Designing a minibinder against FliW

The starting design is a helical minibinder of 66 residues, and its target is the flagellar assembly factor FliW from Terriglobia.

Target sequence: MPSCETKYFGKLEYTEGAIILCEAGLPGFEHERRFLPLEMPEHKPLVFIQSLSTPGLCFVALPVLGIDPAYRLELSKQDLAALGFESQPVIGTDVLCLALITITETNTTANLLAPLVVNIKTGRSVQAIDPESRYSHQHSLDPEAPAC

Starting binder: SWRDDWRDPDLRERVRRLLASAPRSPALLELARAMYRDQDEAADLSPEEKEEYRRRGLAVPPADYR

A model of the two together, with the target as the first chain:
Amino acid sequence: MPSCETKYFGKLEYTEGAIILCEAGLPGFEHERRFLPLEMPEHKPLVFIQSLSTPGLCFVALPVLGIDPAYRLELSKQDLAALGFESQPVIGTDVLCLALITITETNTTANLLAPLVVNIKTGRSVQAIDPESRYSHQHSLDPEAPAC
Amino acid sequence: SWRDDWRDPDLRERVRRLLASAPRSPALLELARAMYRDQDEAADLSPEEKEEYRRRGLAVPPADYR
């Protein structure tokens, strides 16, 4: 079984079928192409998206349908091709959409504007933005709404 | 498998419980801060590009992760 070293989780064994594969990388991380999704029992249902090439590089995520069950995303032709689809996939059936999470002392937010989209069958993935989206990249997960 | 967890009919309630119980526990905060520092170091972006990517909602560390 292959393994990888990680800064925060030690040595992890994995199967190739578990890998999230971003052929073009993520924006700003174009050389980071293979990630291992992890769940820690004490932090469920958070998903830790661990780079297989950079042991310290890890993202925190939640499934968008766990945040907004009515979440919708229209993928571009380029993103459809990168994921291996000829038409719009169904979230929760054909793809998983993971919102990257920001946790600070004062708030917790989800990036609903630009999810990591994962083909369930192949693991092929992109970070996608629908240009018609009304979703926030800083969607509050805190109980009280911010007041300005 | 983590891929099968996405079909959990109770997923929204599990997320709600997480956020109510301790999304910012000291242990999780320290882990997240360390991860954001490493994201900042690994990003192939100038400081100006990082700020622009934050405004656009792209994957970068938060400005206030320290």
């Amino acid at each position: 079984m292959p393994s990888c070293e990680t800064k925060y989780f030690g040595k992890l064994e994995y199967t190739e079928g578990a890998i999230i594969l971003c052929e073009a990388g993520l924006p700003g991380f174009e050389h980071e192409r293979r990630f291992l999704p992890l769940e820690m029992p004490e932090h469920k249902p958070l998903v830790f998206i661990q780079s297989l090439s950079t042991p310290g590089l890890c993202f925190v995520a939640l499934p968008v349908l766990g945040i907004d069950p009515a979440y919708r995303l229209e993928l571009s032709k380029q993103d459809l091709a990168a994921l291996g689809f000829e038409s719009q996939p169904v979230i929760g059936t054909d793809v998983l959409c993971l919102a990257l999470i920001t946790i600070t002392e004062t708030n917790t937010t989800a990036n609903l504007l630009a999810p990591l989209v994962v083909n369930i069958k192949t693991g092929r993935s992109v970070q996608a933005i629908d240009p018609e989206s009304r979703y926030s990249h800083q969607h509050s997960l805190d109980p009280e709404a911010p007041a300005c | 498998s983590w891929r099968d967890d996405w079909r959990d009919p109770d997923l929204r309630e599990r997320v709600r419980r997480l956020l109510a119980s301790a999304p910012r526990s000291p242990a999780l905060l320290e882990l997240a801060r360390a991860m954001y520092r490493d994201q900042d170091e690994a990003a192939d972006l100038s400081p100006e590009e990082k700020e622009e990517y934050r405004r656009r909602g792209l994957a970068v560390p938060p400005a206030d992760y320290r």

The binder's third helix lies along the target's strands, setting L28, L31 and M35 against a largely hydrophobic surface that includes target Y8, L46, F48 and I103. Its first two helices reach target P45, P63 and L96, while its later residues meet the target loop from P27 to F29. All structures and binding effects here are computed from models, not measured.

Each round makes substitutions in the best design so far and is compared with it.

Round 1. Is complex formation favoured or disfavoured by L11P, L19V and Q39S?

Result: Strongly disfavoured, by prediction. Binder L11 originally meets target P63 and G66, L19 meets L141, and Q39 hydrogen-bonds to the backbone of C58. The variant cannot be placed reliably, so its contacts are unknown. Proline may disturb the second helix, and serine may be too short to replace glutamine.

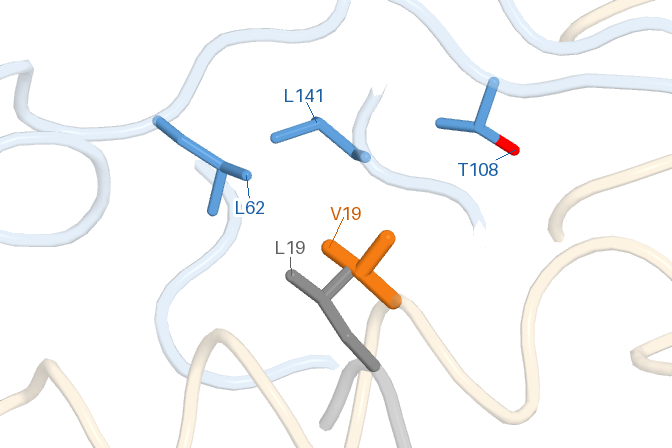
L19V beside target L62, T108 and L141, with the old side chain gray, the new one orange and target residues blue. Here and below, any dashes link polar atoms that lie close in one sampled model; some don't hold up in repeat predictions, and the text doesn't count them.

Round 2. Is predicted binding preserved, improved or reduced following A32G, D44E and L58I?

Result: Greatly reduced. Isoleucine at 58 loses leucine's contacts with target P27 and I129, and E44 brings a negative charge near target E30. Glycine may also loosen the third helix, where L29 loses touch with target I103 to E105.

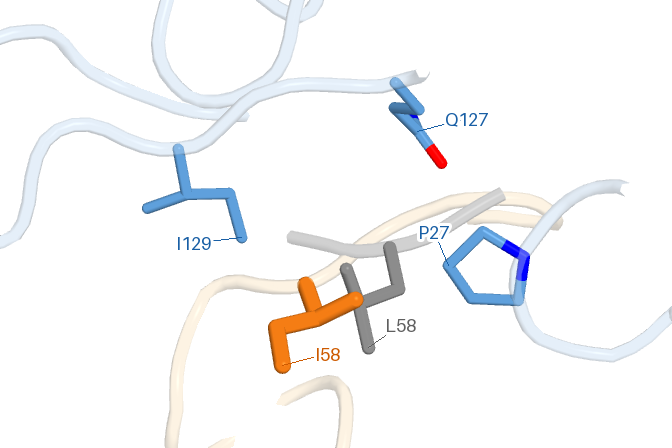
L58I with target P27, Q127 and I129.

Round 3. Is binding expected to be impaired by R24F, R54P and R55E?

Result: No, it is roughly preserved. Binder position 24 trades a hydrogen bond to target T108 and a salt bridge to D142 for contact with I103 and T108, perhaps an even exchange. The two other arginines only graze target H137, so they have little to lose. The starting design stays.

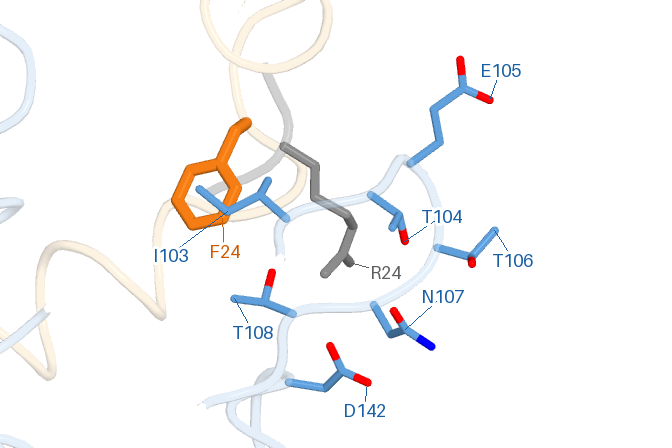
R24F beside the target stretch I103 to T108 and D142.

Round 4. True or false: L28H, L31F and L58S make a weaker binder.

Result: True, it is predicted to be weaker. F31 still meets target Y8 and F48. However, H28 gives up target H43, L46 and I103, and S58 merely brushes P27. Replacing these two leucines with more polar residues probably costs hydrophobic burial.

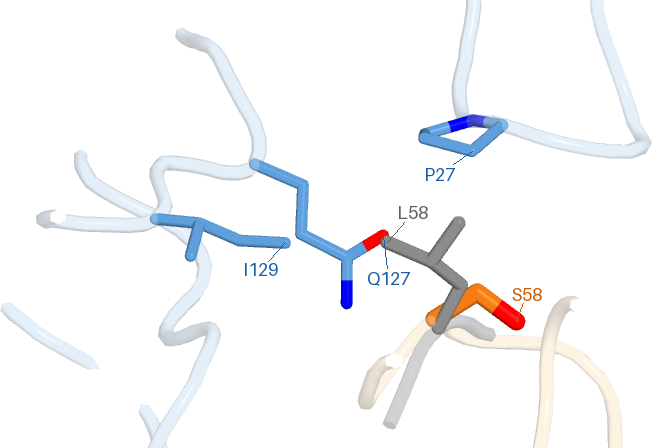
L58S with target P27, Q127 and I129.

Round 5. Do L28A and R54V favour or disfavour complex formation?

Result: They disfavour it in the model. Alanine seems too short to reach target H43, L46 and I103, and nearby binder L31 loses target F48. V54 gains a hydrogen bond to target H137 through its backbone, apparently too little to compensate.

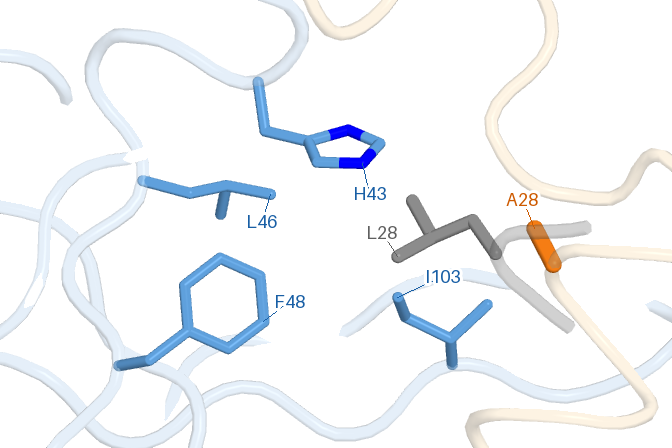
L28A with target H43, L46, F48 and I103.

Round 6. Following L19A and D44W, is predicted binding preserved, improved or reduced?

Result: Preserved. Alanine still reaches target L141. W44 adds contact with target H31 and keeps the bond to G28, which joins two backbones and needs no particular side chain. With no clear gain, neither substitution is kept.

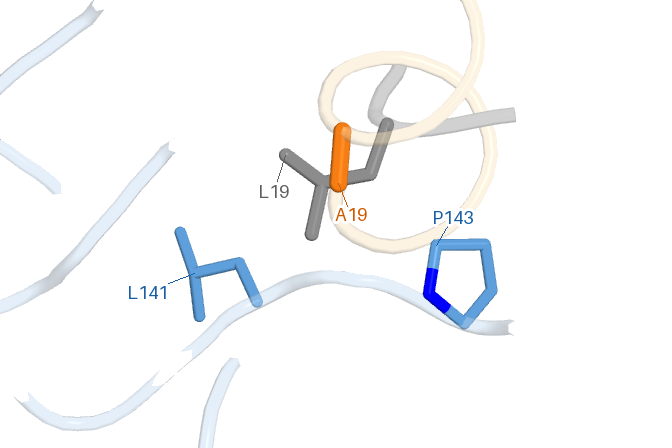
L19A near target L141 and P143.

Round 7. Is binding impaired by L11F and P23R?

Result: Not at all; it is predicted to be enhanced. F11 keeps target G66 and meets P45 in place of P63, a plausible setting for a flat ring. Where proline only skims target I103 and T108, the long arginine rests against E105 and T106, bringing positive charge to an acidic region. Either could explain the gain, and both are carried forward.

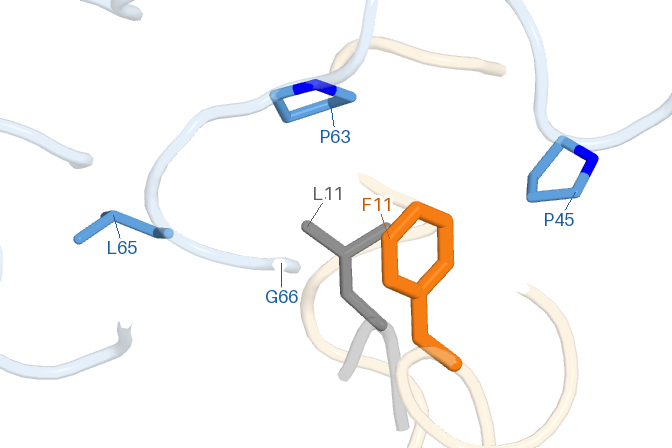
L11F with target P45, P63, L65 and G66.

Round 8. True or false: L18F, M35L and D38E weaken the binder.

Result: False, it is predicted to become stronger. F18 offers target P45 and L46 a broader hydrophobic face. L35 gives up methionine's contact with target F9 but retains Y8, F48 and C58. The longer E38 keeps the salt bridge to target K7 and the hydrogen bond to Y8, and now also lies against Y8. A closer fit is plausible, though the credit cannot be divided. All three join the best design so far.

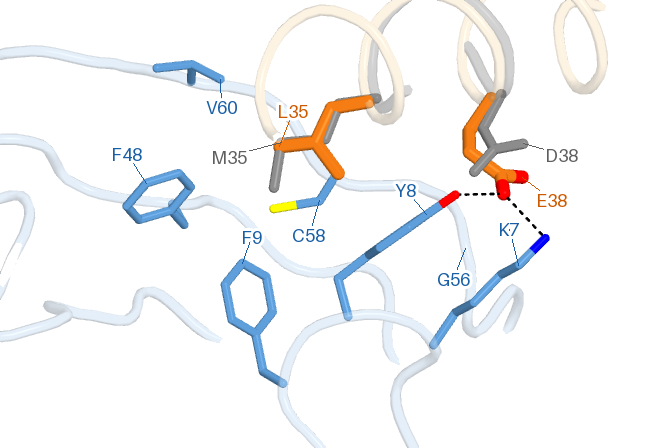
M35L and D38E with target K7, Y8, F9, F48 and C58.

Round 9. Is complex formation favoured or disfavoured by A20L, R24Y and L28D?

Result: Heavily disfavoured in the prediction, with no dependable binding arrangement. In the best design so far, binder positions 20 and 24 make no lasting target contact. That makes L28D the likeliest cause, since it would put a charge beside hydrophobic target L46 and I103.

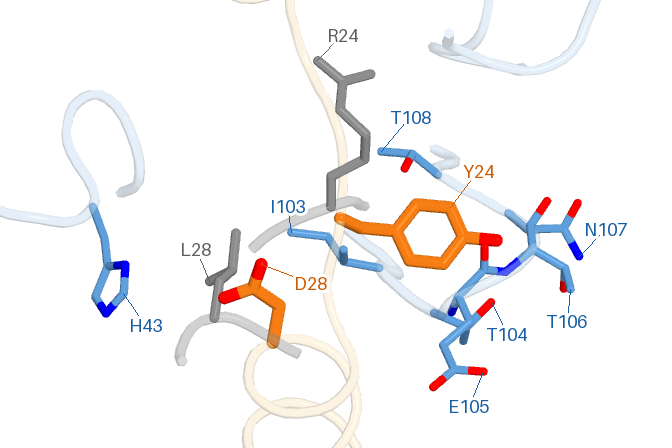
L28D and R24Y, laid onto the earlier design's pose, near target H43 and I103 to T108.

Round 10. Is modelled binding preserved, improved or reduced following W6P and R23P?

Result: Sharply reduced. By now binder R23 lies along target T104 to N107, hydrogen-bonds to the backbone of E105 and forms a salt bridge with D142. Proline loses all of this. P6 still meets target L65 and G92 but may distort the first helix. The starting design accommodates proline at 23, so W6P may well share the blame.

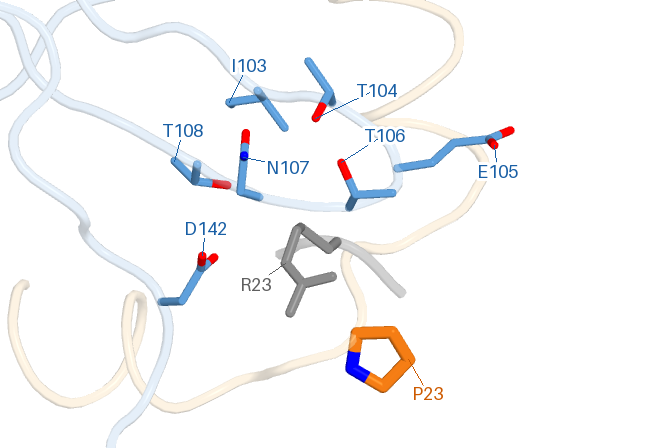
R23P beside target I103 to T108 and D142.

Round 11. Do R54L and A59M impair predicted binding?

Result: Yes, they impair it. L54 keeps its backbone bond to target H137. M59 loses alanine's backbone bond to target Q127 but gains hydrophobic neighbours in target L26, F29, F59 and L100. Meanwhile binder A42 loses target F29 and L57, so methionine may be crowding out an existing fit.

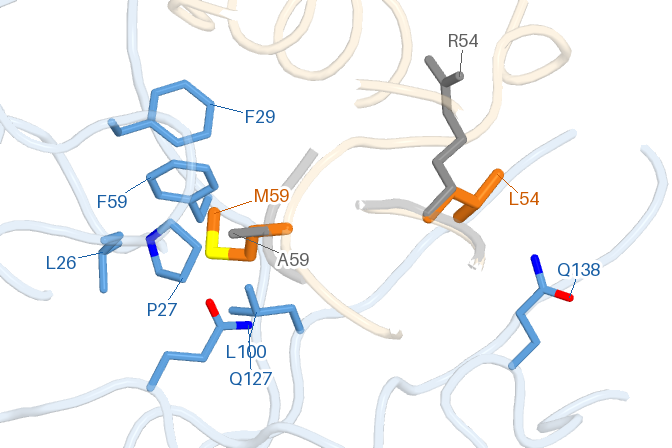
A59M and R54L with target residues including L26, F29, F59, L100 and Q127.

Round 12. True or false: L28I, L31Y and A43E make a weaker binder.

Result: True, far weaker by prediction, and the model cannot settle on a placement. Isoleucine changes the shape presented to target L46 and I103. Tyrosine would add a hydroxyl among target Y8, F9 and F48, and glutamate a charge where alanine meets target F29. Any of these could be responsible.

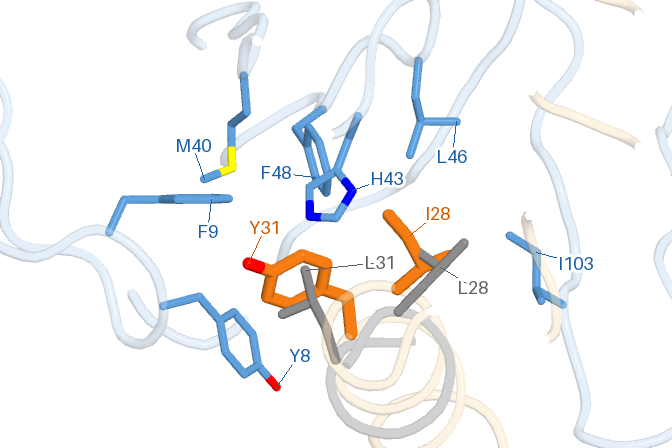
L31Y and L28I with target residues including Y8, F9, L46, F48 and I103.

Round 13. Do R14L and Q39N favour or disfavour the complex?

Result: They are computed to disfavour it. The shorter N39 keeps glutamine's contacts with target L57 and F59 and its bond to the C58 backbone. L14 just brushes target P45, where arginine has no stable partner. These contacts do not explain the decline.

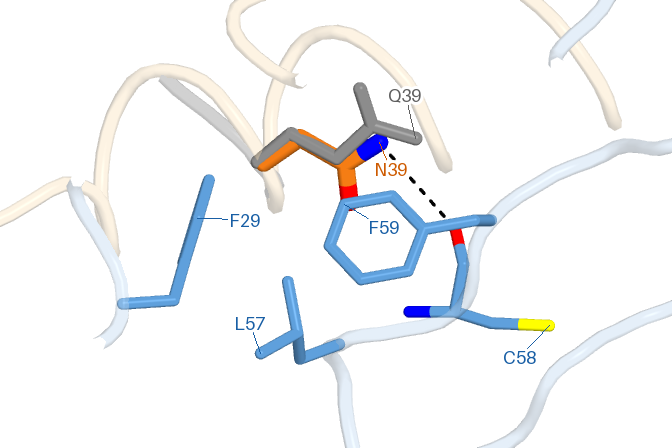
Q39N with target F29, L57, C58 and F59.

Round 14. Is predicted binding preserved, improved or reduced following F11I and D64W?

Result: Reduced. I11 retains the ring's current partners, target P63 and G66, and adds P45. Position 64 is marginal before and after. The cost may lie farther away, as binder W2 loses target V47 and L98 and its backbone bond to target E39.

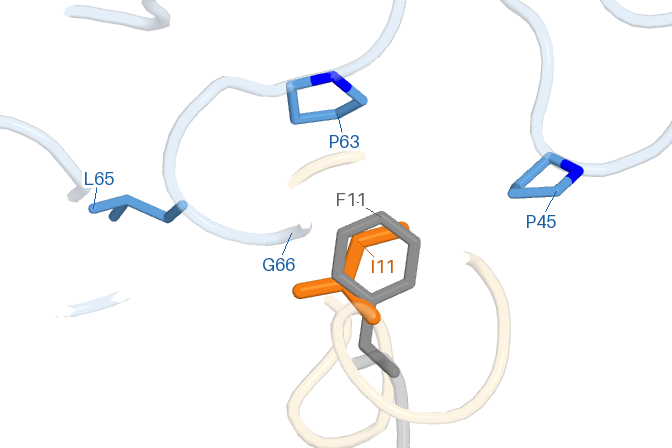
F11I with target P45, P63, L65 and G66.

Round 15. Is binding impaired by R33M, R54S and D64R?

Result: Yes, the model finds it impaired. M33 touches target E105 but cannot form arginine's salt bridge, and binder Y36 loses its hydrogen bonds to the backbone of target I101 and I103. S54 keeps its backbone bond to target H137 and R64 finds no steady partner, so the lost polar contacts are the likelier explanation.

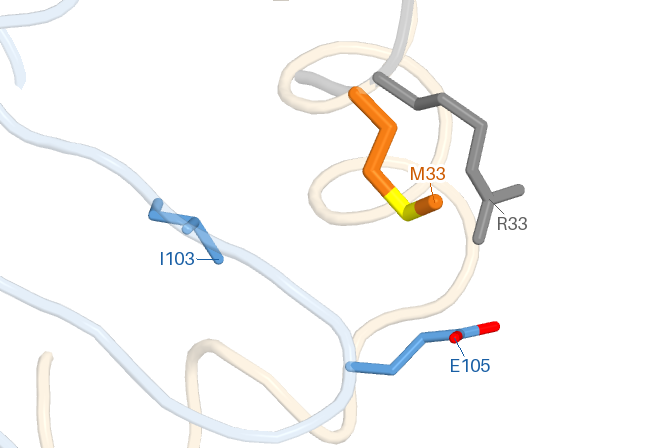
R33M with target I103 and E105.

Round 16. True or false: L19I and R33T weaken the binder.

Result: True, it is expected to bind more weakly. I19 keeps target L141 and adds T108, but the short, uncharged T33 loses target E105 altogether. Together with round 15, this suggests that the salt bridge matters, although neither round changes position 33 alone.

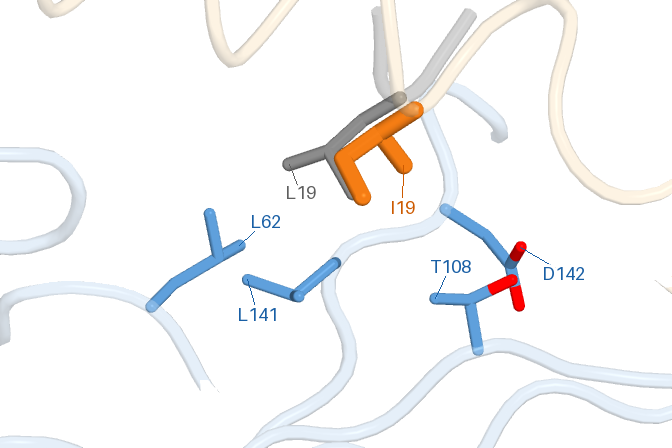
L19I with target L62, T108, L141 and D142.

The best design overall comes from round 8 and carries L11F, L18F, P23R, M35L and D38E. It is predicted to bind far better than the start, through a confidently modelled interface.

Final binder: SWRDDWRDPDFRERVRRFLASARRSPALLELARALYREQDEAADLSPEEKEEYRRRGLAVPPADYR

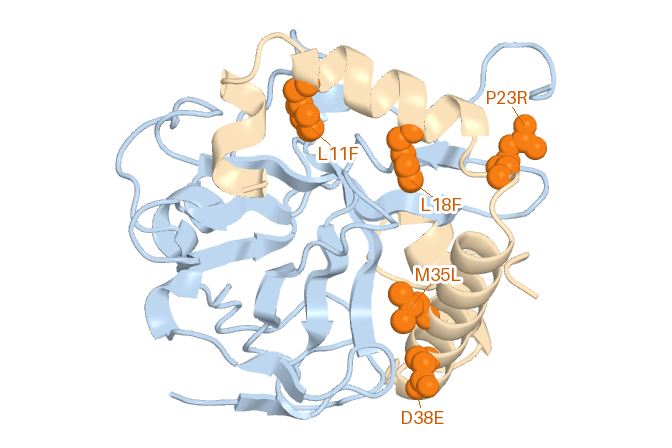
The final complex, with the target pale blue, the binder pale orange and side chains that differ from the start as orange spheres.

What does FliW want from a binder? Since substitutions always come in groups, the advice for each position is an inference. The predictions favour a hydrophobic core along the third helix: leucine at 28 against target L46 and I103, and leucines at 31 and 35 against target Y8 and F48. Around it, they favour phenylalanines at 11 and 18, near target G66 and P45, and leucine at 58 against target P27 and I129.

They also favour complementary charges at the edges, with binder R23 facing target D142, R33 facing E105 and E38 facing K7. Binder Y36 and Q39 supply hydrogen bonds to the target's backbone, and small alanines suit binder positions 43 and 59.

The predictions argue against replacing L28 or L58, removing the charge at 33, putting proline at helical positions 6 or 11, and adding bulk that displaces a neighbour's contacts.